# Mutating a nanobody against Msm_1603

The target was the UPF0235 protein Msm_1603 from Methanobrevibacter.

Target sequence: MSNKYLNAISSLDNNVFIDIEVSPNSNKFQISGFNEWRNRFEIRIKQVPQKGKANKEIVKELSKIFNCDVSISKGEKSSQKTIVCYNVSIDCILEKLSEIL

Starting nanobody, numbered sequentially: EVQLVESGGGVVQPGGSLRLSCAASGFTISSYRMYWYRQAAGIERELIASINIDGSTQYVDSVKGRFTISRDNSENTMYLQMNSLRAEDTGLYYCARLKDPYYYVGEDGFYWGQGTLVTVSS

Modelled complex:
Amino acid sequence: MSNKYLNAISSLDNNVFIDIEVSPNSNKFQISGFNEWRNRFEIRIKQVPQKGKANKEIVKELSKIFNCDVSISKGEKSSQKTIVCYNVSIDCILEKLSEIL
Amino acid sequence: EVQLVESGGGVVQPGGSLRLSCAASGFTISSYRMYWYRQAAGIERELIASINIDGSTQYVDSVKGRFTISRDNSENTMYLQMNSLRAEDTGLYYCARLKDPYYYVGEDGFYWGQGTLVTVSS
């Protein structure tokens, strides 16, 4: 299990919070890596960063990947966001991220 | 208008069974993750069970093997079958669904029913 990921992940009350950095206007949605300098997971999205389109894509795609409900906790208007994954364990999230990355 | 209405609570002896219902309106229950929570006196609400869109289910350890979550998509209703009830299962039981999910606002981010009271007493 990668210890560095825990610099971007925390848990509270059965929810997992993940710090991400978003890059818009990509050809596909992708969790593309972990930025050790910023301590954020790098997320490429297809949508433009306006009027909630990016946030809708992030929530929709991460909900599918992690099989849980997802919301934006911080950074609604920023490329640096914190998402919350509802009612999942941190171990489930780490396992999935290790499979992807 | 999203509404959730729980029913089926009551008074039961330890070891007994109850089946709770959560009637949903204003949305299609099979299109959302659905949750059961409970709240004992003086304690914050706690998650006990969930059912995902694909039908897979999850339970907290304290209810595994005793409780079964299910749904009937034709009736737009979720159920919680509770067996082998114990005194510590006493509480107000809520069904819940996350509101449109862009922003985290704690419990205010969920639609809640009014709750149905389960009392397990000897």

All structures and outcomes here were computed predictions, not measurements.

## R33F

In CDR1, R33 salt-bridged to target D69, hydrogen-bonded to N67 and the S63 backbone, and lay against C68 and D69. All told, the R33F variant was predicted to bind more strongly, and the mutation was kept. Phenylalanine gave up the polar bonds and rested across N67, C68 and D69, suggesting that a flat ring suited this surface better than a flexible, charged chain.

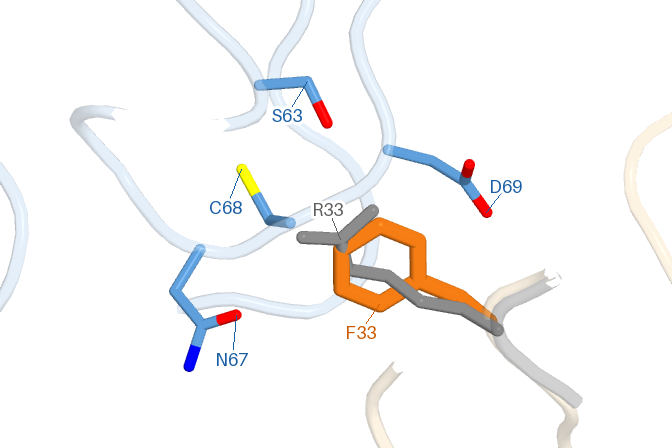
R33F, with the old side chain gray, the new one orange, and target S63, N67, C68 and D69 blue. Each close-up shows one of several predicted models, with close polar atoms joined by dashes; only those that persist from model to model count as bonds in the text.

## F33L+Y103R

F33 covered target residues 67–69, while Y103 in CDR3 leaned on target E76. For this variant, predicted affinity declined. Leucine lost N67, and arginine left E76 without forming a salt bridge. Either loss could have outweighed the contacts gained elsewhere.

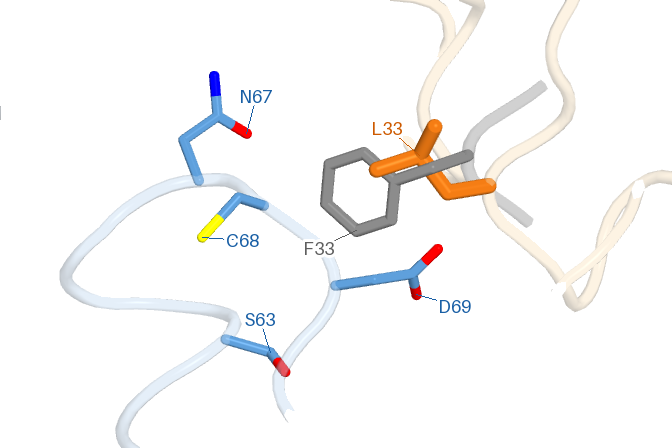
F33L beside target S63, N67, C68 and D69.

## Y35S+Y102K

Y35 in CDR1 hydrogen-bonded to target D69 and touched N87; Y102 in CDR3 lay against target K56. This design was predicted to bind far more loosely than the best design so far. It had no reliable placement, but serine may have fallen short of D69, or K56 may have repelled the lysine.

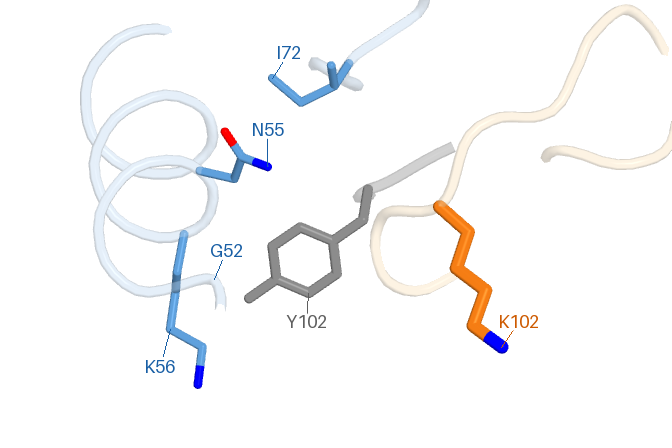
Y102K laid onto the earlier pose, near target N55, K56 and I72.

## N52Q+V105I

N52 in CDR2 touched target N67, whereas V105 in CDR3 had no lasting contact. With N52Q+V105I, the modelled association seemed to improve, and both were carried forward. The longer glutamine hydrogen-bonded to the N67 backbone, and binder S56 also gained a bond to N67. I105 stayed clear of the target, so Q52 was the likelier contributor, though neither was tested alone.

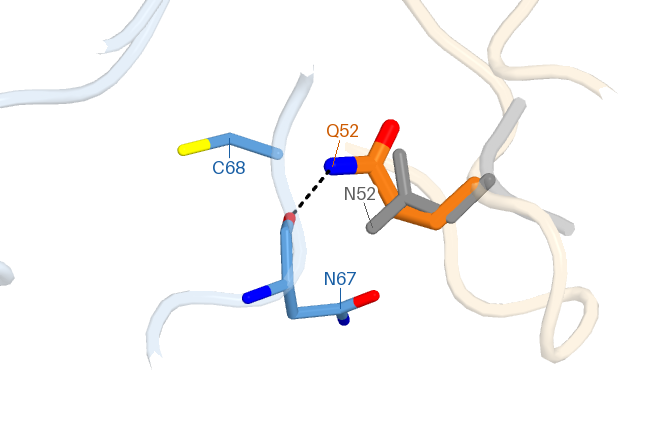
N52Q beside target N67 and C68.

## Y103S

The ring of Y103 rested on target E76. All told, the Y103S variant was predicted to bind more weakly. Serine hydrogen-bonded to E76, but that apparently did not repay the loss of the ring's broad surface.

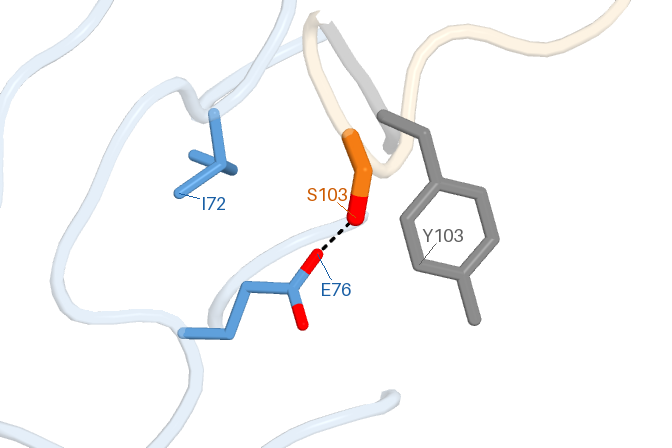
Y103S beside target I72 and E76.

## Y102R+Y104W

In CDR3, Y102 now touched the target helix at N55, and Y104 sat on target strand residues F17, S73, V84 and Y86. For this variant, computed affinity fell sharply. Arginine left the helix and only grazed S71 and I72, while tryptophan kept the same partners. Lost helix packing or an oversized ring could have been responsible.

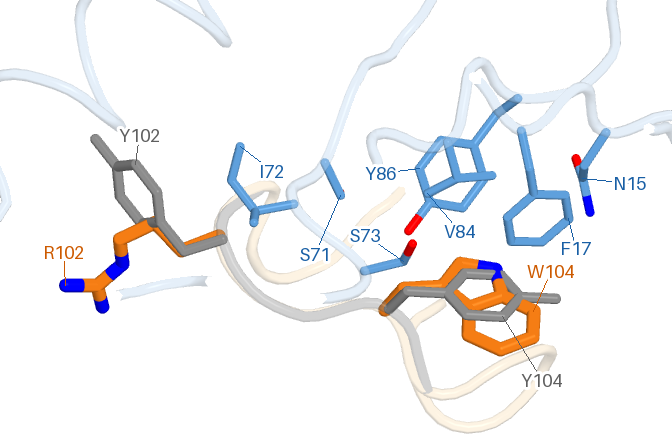
Y102R+Y104W with target F17, S71, I72, S73, V84 and Y86.

## F33L+L98K

F33 lay over target residues 67–69, and L98 in CDR3 touched target D69 and Y86. The prediction was for much looser binding than the best design so far. No dependable pose emerged; losing the ring or partly burying a charge were both plausible costs.

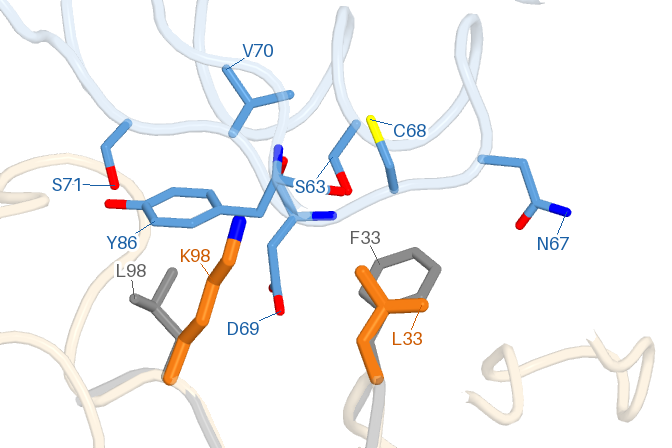
F33L+L98K laid onto the earlier pose, near target N67, C68, D69 and Y86.

## F33R+Y102G

F33 covered the target's 67–69 loop, and Y102 met the target helix at N55. With F33R+Y102G, the modelled association deteriorated greatly. The binder could not be placed with confidence. Two aromatic side chains had gone, and glycine may also have made CDR3 too flexible.

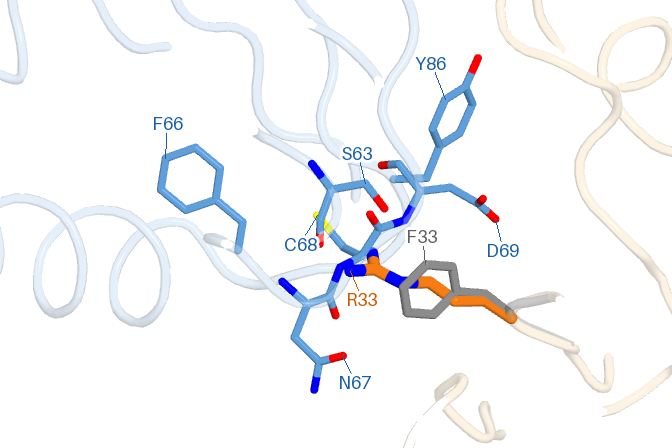
F33R laid onto the earlier pose, near target S63, N67, C68 and D69.

## L98Y+Y103R

L98 sat against target D69 and Y86, and Y103 against target E76. All told, this variant was predicted to bind far more weakly. Its pose was uncertain, but tyrosine may have crowded position 98, and arginine again removed the ring at 103.

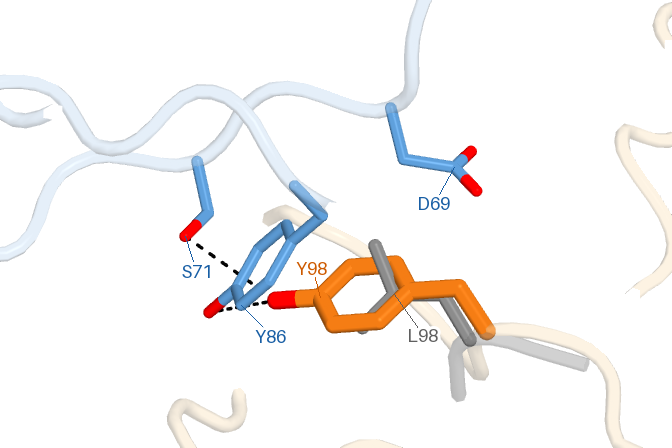
L98Y with target D69, S71 and Y86.

## F33T+D100H

F33 spanned target residues 67–69, while D100 in CDR3 only brushed target S71. For this variant, expected affinity dropped steeply. There was no trustworthy pose to inspect. Threonine was probably too small to replace the ring, though histidine may have contributed.

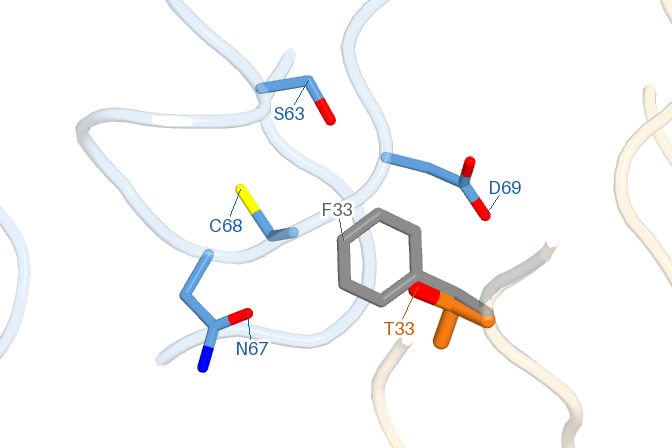
F33T laid onto the earlier pose, near target S63, N67, C68 and D69.

## D100N+E107L

Both acidic CDR3 residues were peripheral: D100 grazed target S71, and E107 had no persistent partner. This design was predicted to bind more tightly than the best design so far, and both mutations were kept. The contacts were unchanged and did not explain the gain. Removing negative charge may have eased the approach to a surface bearing D69 and E76.

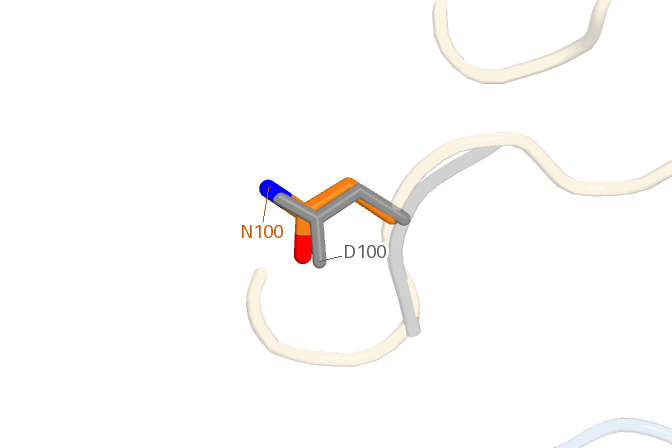
D100N, with no target residue close enough to draw.

## D54N+Y104W

D54 in CDR2 hydrogen-bonded to target N67, and Y104 occupied the patch around target F17 and V84. With D54N+Y104W, the computed association worsened markedly. Asparagine scarcely reached N67, while tryptophan retained tyrosine's contacts and added target N15. The lost bond may have mattered, although both designs containing W104 fared badly.

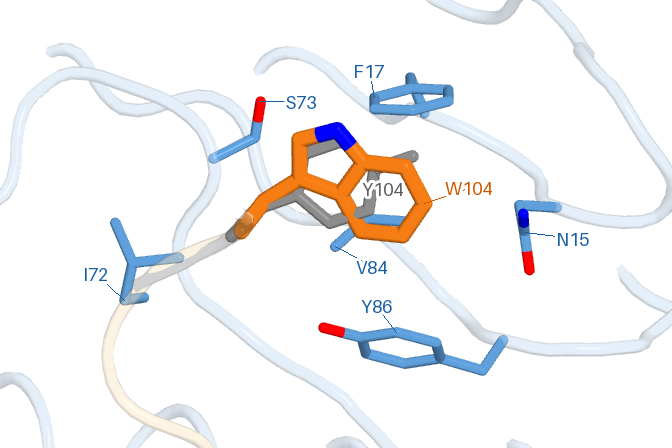
Y104W among target N15, F17, I72, S73, V84 and Y86.

## F33R+Q58Y

F33 rested on target residues 67–69, and Q58 in CDR2 skimmed target N87. All told, this variant was expected to bind much more weakly. No convincing pose was found. Losing the ring at 33 was the simplest explanation, but a cost from the bulkier Y58 could not be excluded.

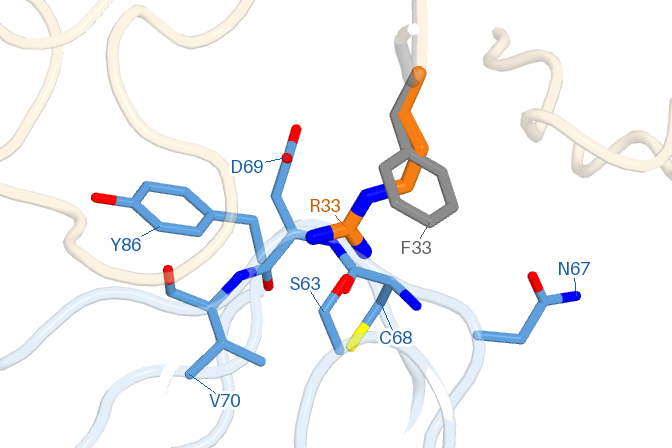
F33R laid onto the earlier pose, near target N67, C68, D69 and Y86.

## F33R+Q52N

F33 and Q52 both touched target N67, with Q52 bonding to its backbone. For this double reversion, predicted affinity declined severely. The placement became unreliable, even though the starting design had engaged the target with R33 and N52. Their effect may therefore have depended on the CDR3 mutations acquired since.

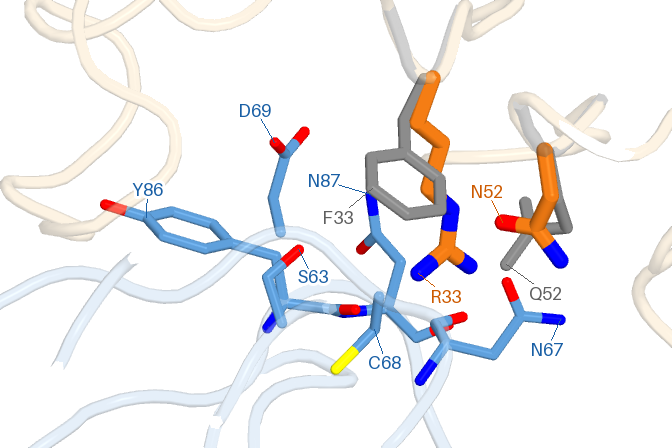
F33R+Q52N laid onto the earlier pose, near target N67, C68, D69 and N87.

## Q58L+L98V

Q58 lightly touched target N87, and L98 lay against target D69 and Y86. This design was modelled as binding far more loosely than the best design so far. Both new residues kept the same partners, so the contacts offered no explanation. The shorter, β-branched valine may have filled the space less well.

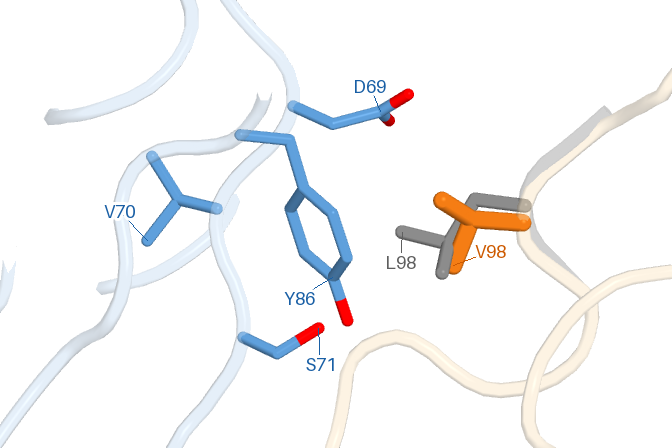
L98V beside target D69, V70, S71 and Y86.

## D54G+L98K

D54 bonded to target N67, while L98 contacted target D69 and Y86. With D54G+L98K, the predicted association deteriorated sharply. Lysine salt-bridged to D69, hydrogen-bonded to S71 and still touched Y86. However, G54 lost its hold on the target, binder F33 left N67 and C68, and binder Y35 left N87. The new polar bonds apparently could not offset those losses.

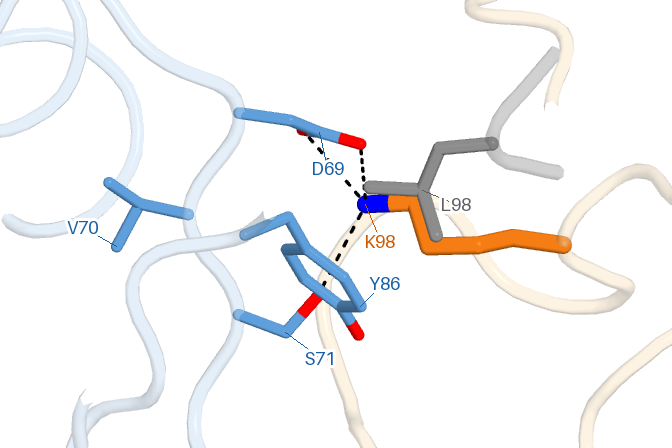
L98K beside target D69, V70, S71 and Y86.

## D54L+Y104S

D54 held target N67, and Y104 covered target F17, S73, V84 and Y86. All told, this variant was computed to bind far more weakly. Its pose was unresolved, but leucine's side chain could not hydrogen-bond, and serine was probably too small for that largely hydrophobic patch.

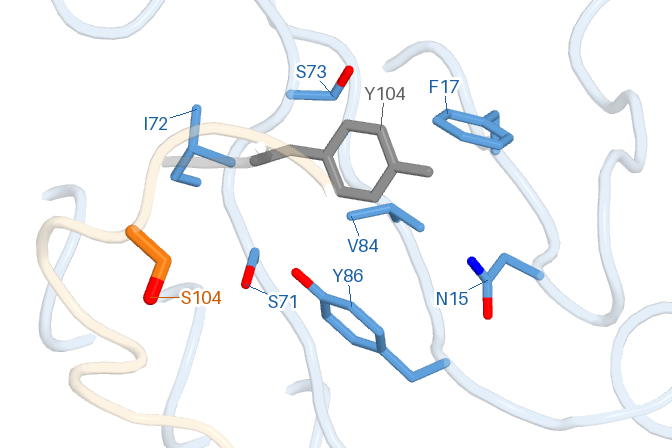
Y104S laid onto the earlier pose, near target F17, S73, V84 and Y86.

## Y104P

Besides covering that patch, Y104 shared a backbone hydrogen bond with target I72. For the Y104P variant, predicted affinity fell greatly. Proline made no stable contact, although binder P101 and I105 gained packing against target S71 and S73, respectively. Lacking both an aromatic ring and a backbone NH, proline probably could replace neither of tyrosine's roles.

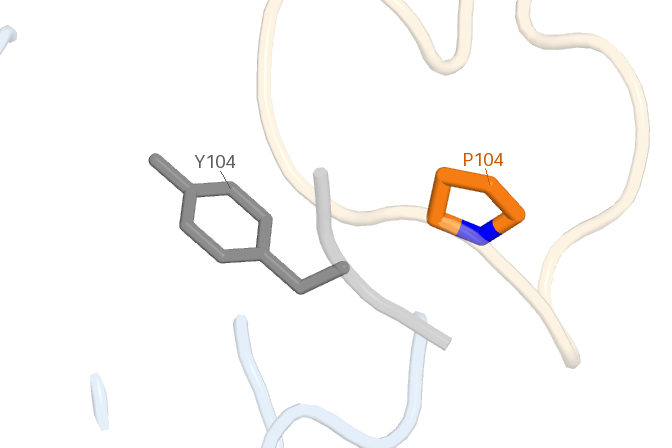
Y104P, with the old binder laid onto the new pose and no target residue close enough to draw.

## R33F+N52Q+D100N+V105I+E107L

The best design overall carried these five mutations. It had a confidently modelled interface and was predicted to bind far better than the starting nanobody.

Final sequence: EVQLVESGGGVVQPGGSLRLSCAASGFTISSYFMYWYRQAAGIERELIASIQIDGSTQYVDSVKGRFTISRDNSENTMYLQMNSLRAEDTGLYYCARLKNPYYYIGLDGFYWGQGTLVTVSS

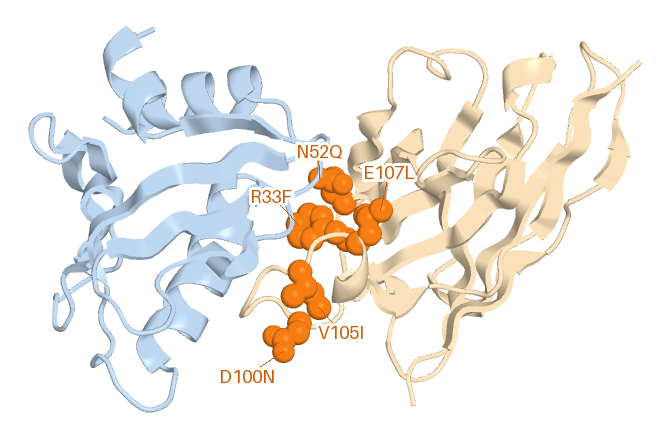
The final complex, with the target pale blue, the binder pale orange and the mutated side chains as orange spheres.

The predictions favored a binder that covered the target's 67–69 loop with a phenylalanine at 33 and hydrogen-bonded to N67 through polar residues, here Q52 and D54. Nearby, binder Y35 bonded to target D69, while framework Y37 and L47, never varied, met target N87.

In CDR3, they favored leucine at 98 against target D69 and Y86, and tyrosines at 102 by the helix, at 103, and at 104 over F17, V84 and Y86. Backbone bonds from binder P101 and Y104 tied the loop to the target strand at I72. Neutral residues at 100 and 107 were favored as a pair.

Most mutations came in pairs, so individual assignments remained tentative. Still, the predictions argued against trading the interface rings for small or charged side chains, resizing or charging position 98, and placing proline at 104. A new hydrogen bond or salt bridge did not improve predicted binding when packing was lost with it.